# Mutating a minibinder against ribosomal protein uL22

The target is the bacterial large ribosomal subunit protein uL22.

Target sequence: MTKADVYAKHNMARISPKKMGIVMDVVRKMPLTQAKVTLSFDKSKAARMLLKVLKSAQSNATNNNNFKAENLYISELFVNGAKMYKLGRPGSKGRFSPILKRNSHITVGLKNIEVKKENVKKEVIE

Starting binder: DKKEARKELKKLFKELIELIISFIILIEQLKRYRKYYKKARKRGGGRKRKKRLKRVIKFLYRILRKFLKYIKKLIKELIKLWKKLK

A model of the two together, with the target as the first chain:
Amino acid sequence: MTKADVYAKHNMARISPKKMGIVMDVVRKMPLTQAKVTLSFDKSKAARMLLKVLKSAQSNATNNNNFKAENLYISELFVNGAKMYKLGRPGSKGRFSPILKRNSHITVGLKNIEVKKENVKKEVIE
Amino acid sequence: DKKEARKELKKLFKELIELIISFIILIEQLKRYRKYYKKARKRGGGRKRKKRLKRVIKFLYRILRKFLKYIKKLIKELIKLWKKLK
């Protein structure tokens, strides 16, 4: 089982893949809790969207798999480009270049960290 | 009420520890991306990759500044509560 334990997707997000990719690189390889905190300190549209997708993935993990949020880490982050044409004038003659607006398909995968984390939690709890 | 102040102090201290852990992780991420950038620069890596790495590094610096500002704010609040309990 090399895939993530839980997934969440956001298709046709109104954000460029380039901008989303930068934000993803910032939080890649982080535990979920720290990634959420990091994204909450940034007010960019990309950060808010990624935080939303992460929260959705967390809800899936807690509801469907009974995983605890503190035991989750980001295993997969990828963004694929999606095209959306903005219309030029219909029936224009000669050279015509439609305005292209980039949208994104966002995918987040979470994995549960194993039993060793429970021992650390037991030590912290007094 | 001193009991309520102690409860608040404990809560703020836990929040501060969480923030410091996040800050350390961000510092390690910054170190990683600075290393990637140095490698790309030495090898004459593609212009596109170097530009992306610089943008990630700039983003990390921006977030780290916000973390420091908030950590300073929490420390001030902790000192205030500590003085109240003396």

All structures and rankings here are computed predictions, with no experiment behind them.

## Q29I, R32Q and F59V

Problem: The binder's Gln29 hydrogen-bonds to the target backbone at Asp25, Val26 and Arg28, Phe59 rests against target Val23, Val26 and Asp42, and Arg32 has no lasting partner. How do isoleucine, valine and glutamine fare in their respective places?

Solution: The design ranks far lower than the start and yields no reliable pose. Isoleucine's side chain cannot donate hydrogen bonds and valine is much smaller than phenylalanine, so either could be responsible.

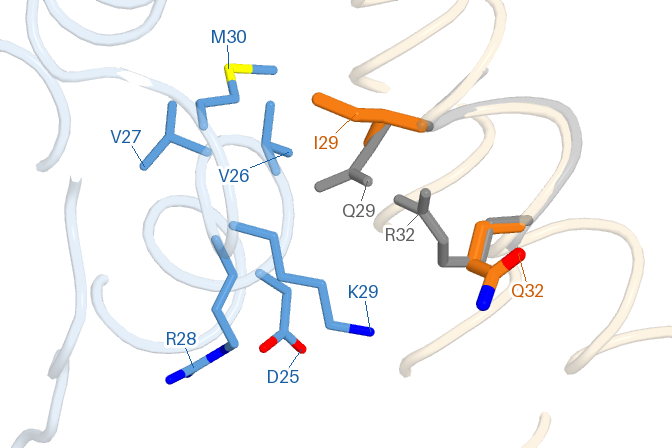
Q29I and R32Q, overlaid on the earlier pose near target Asp25 to Met30, with old side chains gray, new ones orange and target residues blue. Throughout, dashed lines are the polar contacts of just the one model drawn; a bond that most other predictions lack is treated as absent in the text.

## S22A, R32M and Y33F

Problem: Binder Ser22 grazes target Gln34 and Val37, while Tyr33 lies against Asp25 and hydrogen-bonds to its backbone. What happens when both lose their hydroxyls and Arg32 becomes methionine?

Solution: The calculation disfavors it. Ala22 makes a backbone hydrogen bond to target Gln34, and Met32 finds no partner. Phe33 still meets target Asp25 without the hydrogen bond, and Gln29 loses its bond to target Arg28. The blame cannot be assigned to one mutation.

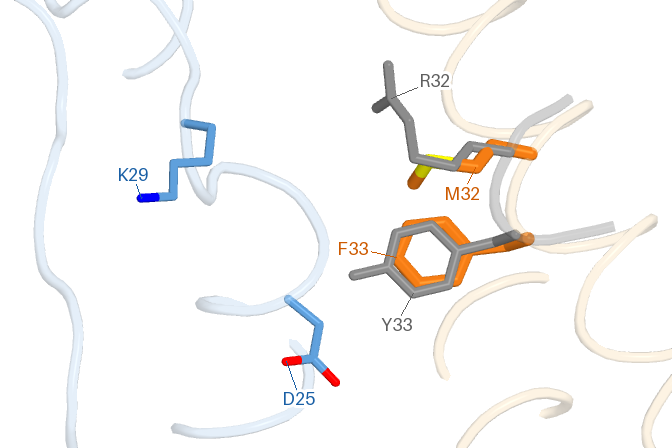
Y33F and R32M beside target Asp25 and Lys29.

## L19V, R55I and I63D

Problem: Binder Leu19 touches target Phe41, Arg55 meets Ile22 near the like-charged Lys18, and Ile63 contacts Phe41 and Asp42. What do valine, isoleucine and aspartate bring?

Solution: This design is inferior by the score. Ile55 keeps target Ile22, but Val19 and Asp63 both lose Phe41. Placing a carboxylate near that ring and the acidic Asp42 is probably costly.

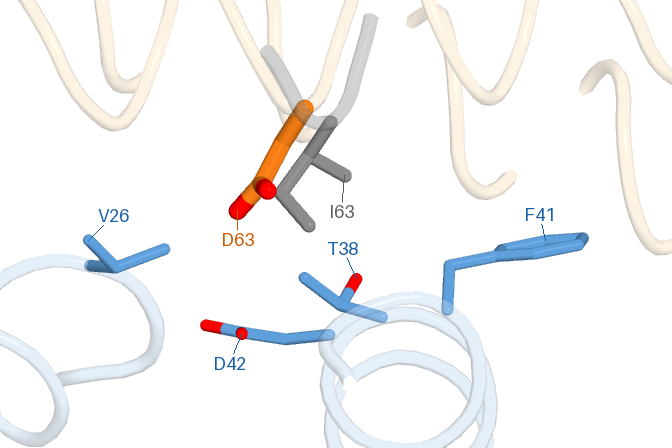
I63D among target Val26, Thr38, Phe41 and Asp42.

## Q29Y, K48G and F67A

Problem: Binder Gln29 bonds to the target backbone, Phe67 covers target Val37, Thr38 and Phe41, and Lys48 has no regular contact. How does the design rank with tyrosine at 29, glycine at 48 and alanine at 67?

Solution: It ranks much worse. Tyr29 leans on target Met30 without the backbone bonds, and Ala67 retains only Phe41. Both polar anchoring and nonpolar coverage shrink, and either loss may matter.

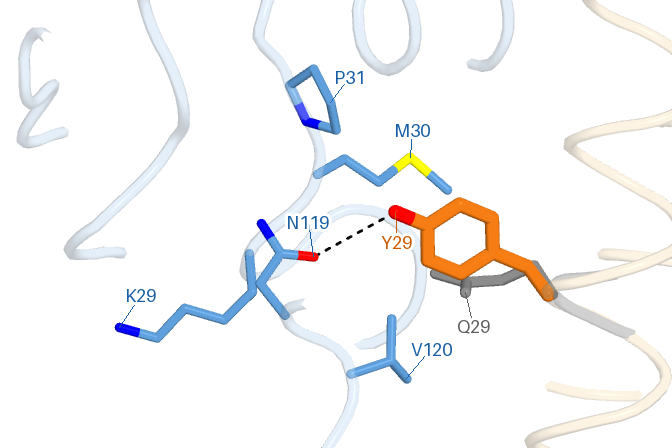
Q29Y, with the old binder overlaid on the new pose, near target Lys29, Met30, Pro31, Asn119 and Val120.

## R55E, V56H and K66Y

Problem: Binder Arg55 and Val56 share target Ile22, with Val56 also touching Asp25. Lys66 lies along target Phe41 and bonds to its backbone. What follows from these three replacements?

Solution: The calculation strongly disfavors them and cannot place the binder with confidence. Histidine may crowd the valine's site, and tyrosine lacks lysine's flexible amine, but without a pose these are guesses.

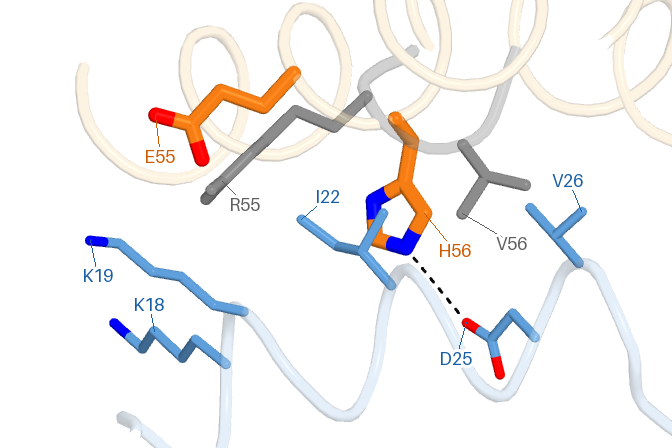
V56H and R55E near target Lys18, Lys19, Ile22, Asp25 and Val26.

## I25L, L60I and Y70M

Problem: Binder Ile25 contacts target Met30 and Gln34, Leu60 contacts Val26, and Tyr70 contacts Phe41. What does exchanging them for other hydrophobic residues do?

Solution: The ranking is essentially unchanged, so the start remains the current lead. Leu25 shifts from target Met30 to Pro31, while Ile60 and Met70 keep their partners. Similar nonpolar surfaces seem to serve equally well.

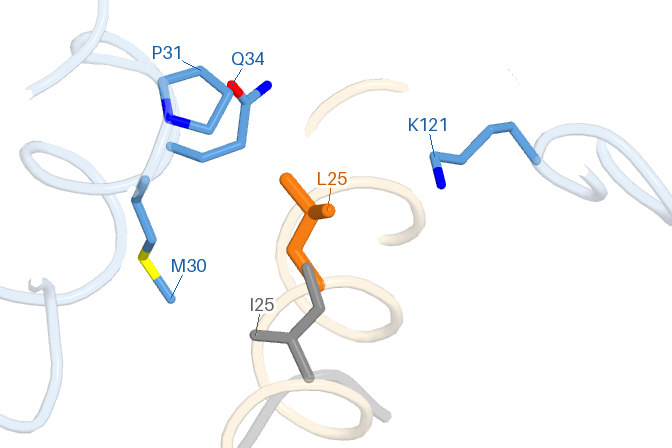
I25L near target Met30, Pro31, Gln34 and Lys121.

## I25Q, R55L and I63L

Problem: Binder Ile25 sits by target Met30 and Gln34, Arg55 by Ile22, and Ile63 by Phe41 and Asp42. How do a glutamine and two leucines compare?

Solution: They tie with the current lead and are not kept. Gln25 touches target Pro31 and Gln34, Leu55 holds Ile22, and Leu63 holds Phe41. Position 25 apparently accepts a polar side chain with enough reach.

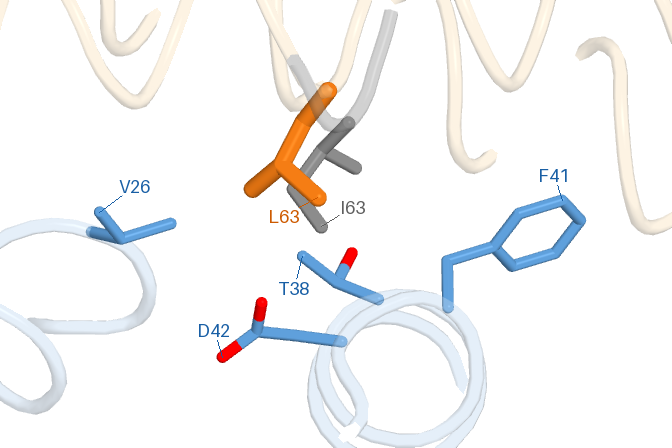
I63L beside target Val26, Thr38, Phe41 and Asp42.

## L26F, Y33F and F67L

Problem: Binder Leu26 nestles against target Met30 and Thr38, Tyr33 bonds to the Asp25 backbone, and Phe67 spans Val37, Thr38 and Phe41. What if leucine and phenylalanine trade places and Tyr33 drops its hydroxyl?

Solution: The design is far inferior by the score, with no dependable pose. A ring may be too bulky at 26, or leucine too small at 67.

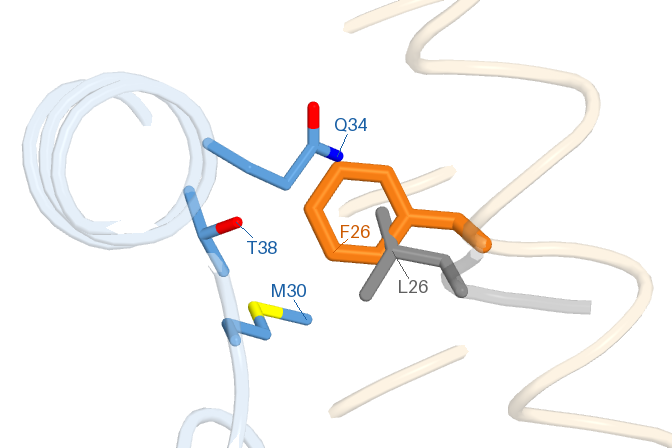
L26F near target Met30, Gln34 and Thr38.

## K10R, F13V and Q29K

Problem: Binder Lys10 and Phe13 lie away from the interface, while Gln29 bonds to the target backbone. What do arginine, valine and lysine do here?

Solution: This design ranks higher and becomes the current lead, with all three mutations carried forward. Lys29 bonds to the backbone of target Asp25 and Arg28 while lying against Val26 and Met30. Binder Glu18, Ile21 and Ser22 also engage target Gln34, though Tyr33 loses its hydrogen bond.

Lysine's amine suits backbone carbonyls and its long stem suits nonpolar neighbors. That makes Q29K the likeliest contributor, although it is not tested alone.

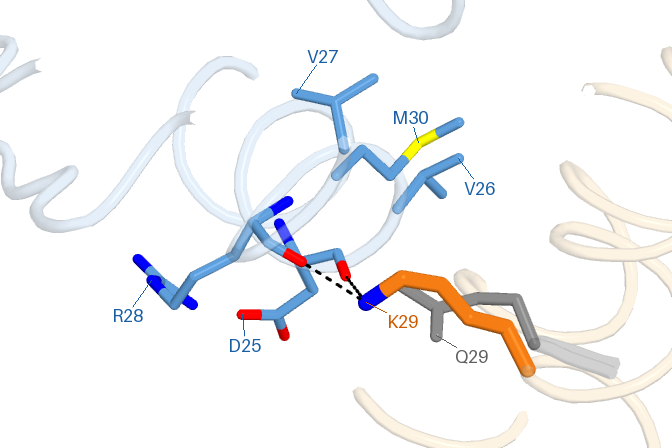
Q29K beside target Asp25, Val26, Val27, Arg28 and Met30.

## I25T, K29L and Y70W

Problem: In the current lead, Ile25 touches target Met30, Pro31 and Gln34, Lys29 bonds to the target backbone, and Tyr70 meets Phe41. How do threonine, leucine and tryptophan fare?

Solution: They rank far lower. Trp70 keeps target Phe41, but Thr25 reaches only Gln34 and Leu29 only Val26. Once again, a large drop accompanies the loss of backbone bonds from position 29.

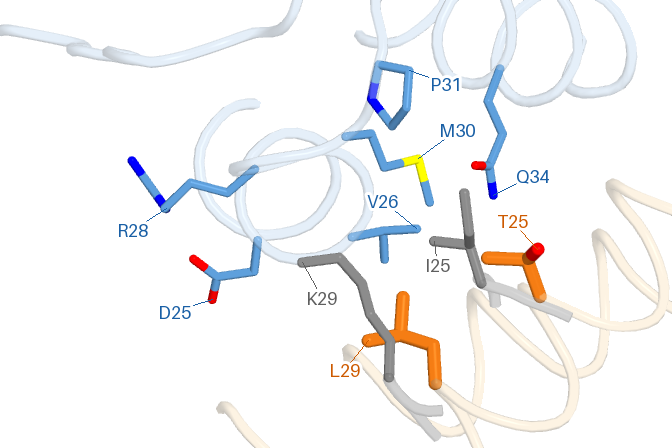
K29L and I25T near target Asp25, Val26, Arg28, Met30, Pro31 and Gln34.

## I25Y, Y33F and R62M

Problem: Binder Ile25 covers target Met30, Pro31 and Gln34, Tyr33 now only brushes Asp25, and Arg62 forms a salt bridge with Asp42. What is the effect of changing all three?

Solution: The calculation shows no real preference, and the current lead stays. Tyr25 contacts target Pro31 and Gln34, Phe33 settles against Asp25, and Met62 hardly reaches Asp42. The salt bridge looks dispensable, unless the other mutations compensate.

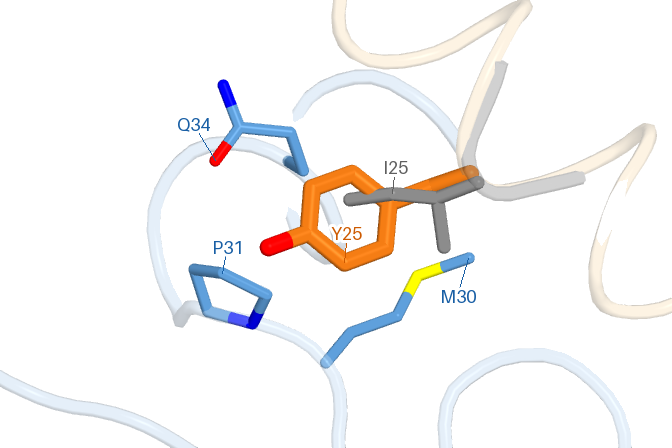
I25Y beside target Met30, Pro31 and Gln34.

## R52A, L60V and K66Q

Problem: Binder Arg52 bonds to the target's Gly21 backbone and pairs with Asp25. Leu60 touches target Val26, and Lys66 bonds to the Phe41 backbone. What comes of shortening all three?

Solution: The result ranks worse. Ala52 leaves the interface, Val60 keeps target Val26, and Gln66 touches Phe41 without bonding to it. The missing polar links are a plausible cause.

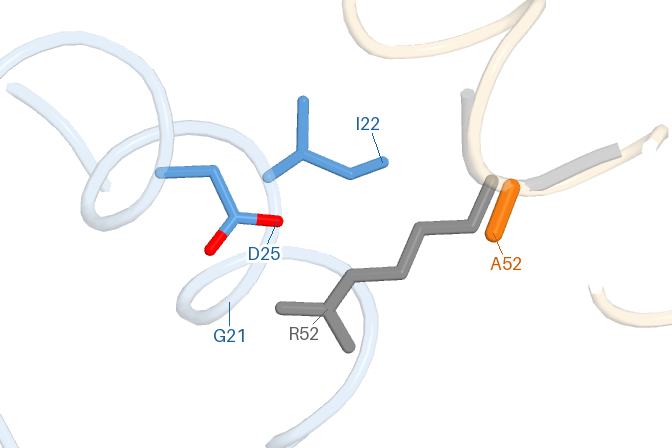
R52A near target Gly21, Ile22 and Asp25.

## E18L, R52W and K66W

Problem: Binder Glu18 hydrogen-bonds to target Gln34, while Arg52 and Lys66 bond to the backbone at Gly21 and Phe41. How do a leucine and two tryptophans compare?

Solution: The calculation disfavors the trio. Leu18 meets target Thr33 and Val37, Trp66 meets Phe41, and Trp52 spreads from Lys18 to Asp25, hydrogen-bonding to the latter. The added surface apparently does not repay the loss of the original polar links.

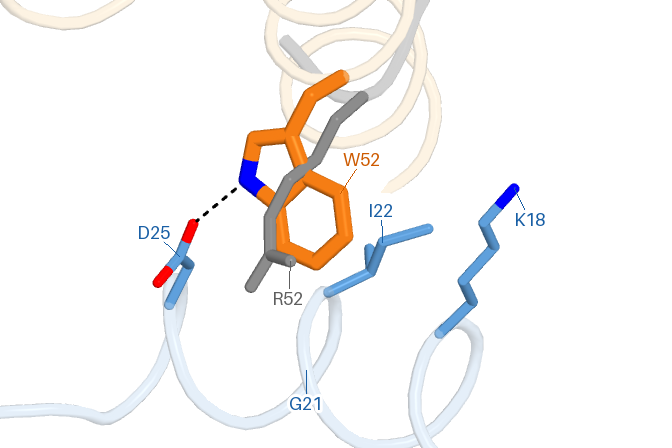
R52W among target Lys18, Gly21, Ile22 and Asp25.

## S22A, Y33F and F59L

Problem: Binder Ser22 touches target Gln34, Tyr33 skims Asp25, and Phe59 contacts Val23, Val26 and Asp42. What happens with alanine, phenylalanine and leucine?

Solution: The design is superior by the score and becomes the current lead, keeping all three mutations. Ala22 stays on target Gln34, Phe33 rests against Asp25, and Leu59 keeps both valines while releasing Asp42. Binder Lys29 loses its bond to target Asp25, and Ile63 moves from Phe41 to Thr38.

Leucine may fit the valines more neatly. S22A and Y33F ranked lower earlier alongside R32M, but the background also differed, so F59L cannot take sole credit.

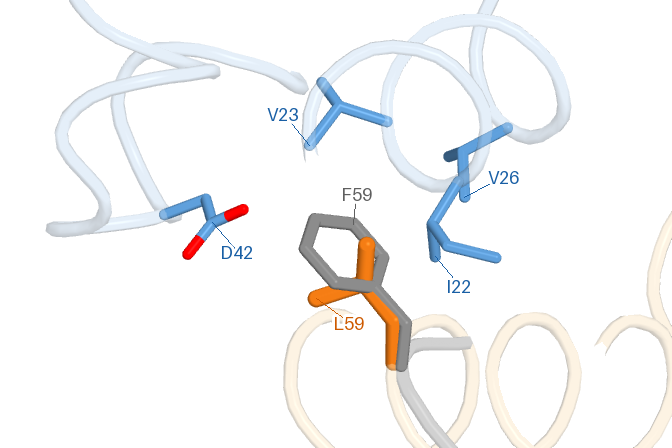
F59L near target Ile22, Val23, Val26 and Asp42.

## I25Y, R52Y and R55D

Problem: Binder Ile25 touches target Met30, Pro31 and Gln34, Arg52 bonds to Gly21 and Asp25, and Arg55 lies against Ile22. What do two tyrosines and an aspartate offer?

Solution: The ranking holds about level, leaving the current lead in place. Tyr25 covers target Met30 and Pro31, and Asp55 keeps Ile22. Tyr52 hydrogen-bonds to target Asp25 and the backbone of Gly21 and Ile22, suggesting that these bonds can stand in for the salt bridge.

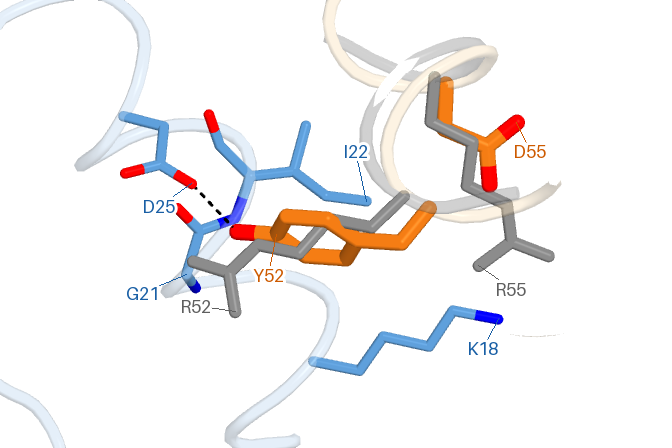
R52Y and R55D beside target Lys18, Gly21, Ile22 and Asp25.

## L19F, F33Q and V56A

Problem: Binder Leu19 contacts target Phe41, Phe33 contacts Asp25, and Val56 contacts Ile22 and Asp25. Where do phenylalanine, glutamine and alanine leave the design?

Solution: It ranks lower. Phe19 adds target Val37, but Gln33 and Ala56 make only glancing contacts, and binder Glu18 and Ile21 let go of Gln34. Looser packing around target Asp25 may contribute.

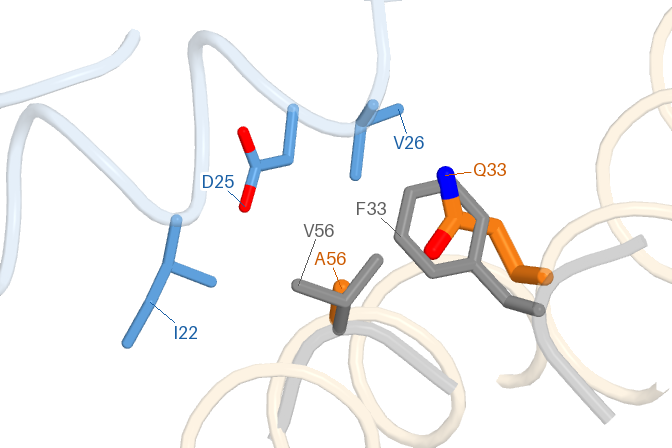
V56A and F33Q near target Ile22, Asp25 and Val26.

## I21V, K29E and L60Y

Problem: Binder Ile21 touches target Gln34, Lys29 bonds to the Arg28 backbone, and Leu60 touches Val26. How do valine, glutamate and tyrosine fare?

Solution: The calculation heavily disfavors them. Val21 keeps target Gln34, and Tyr60 gains a bond to the Val26 backbone. Glu29, however, touches only the target's Lys29. A carboxylate cannot donate hydrogen bonds to carbonyls, which may explain much of the drop.

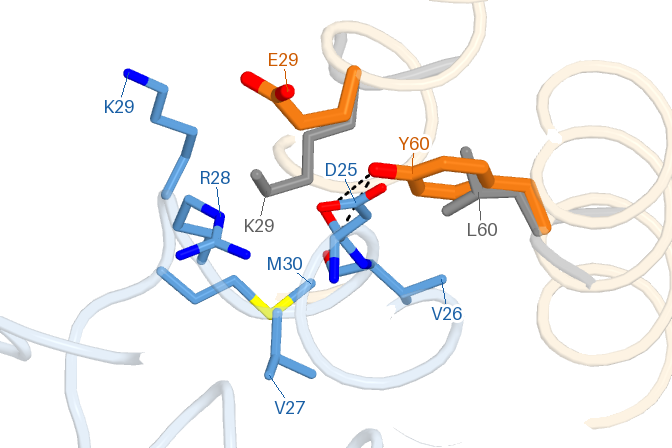
K29E and L60Y beside target Asp25 to Met30.

## What uL22 wants from a binder

The best design carries K10R, F13V, S22A, Q29K, Y33F and F59L. It ranks higher than the start and has a confidently predicted interface.

Final binder: DKKEARKELRKLVKELIELIIAFIILIEKLKRFRKYYKKARKRGGGRKRKKRLKRVIKLLYRILRKFLKYIKKLIKELIKLWKKLK

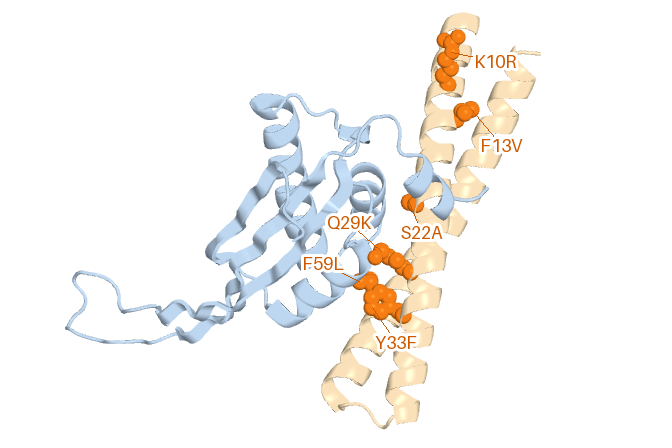
The final complex, with the target pale blue, the binder pale orange and the mutated side chains as orange spheres.

The predictions favor flexible hydrogen-bond donors aimed at the target's backbone: lysine at binder position 29 for Arg28, lysine at 66 for Phe41, and arginine at 52 for Gly21, where tyrosine also appears acceptable.

They also favor well-fitted nonpolar side chains. Binder Val56, Leu59 and Leu60 cover target Ile22, Val23 and Val26, while Phe33 rests against Asp25. Binder Leu19, Leu26, Ile63, Phe67 and Tyr70 cover the surface around target Thr38 and Phe41, and Glu18, Ile21 and Ala22 engage Gln34. Binder positions 25, 55 and 62 look more forgiving.

Because the mutations come in groups, the warnings are inferences. The predictions argue against hydrophobic or acidic residues at binder position 29, aspartate at 63, shrinking Phe67, and replacing Val56 or Lys66.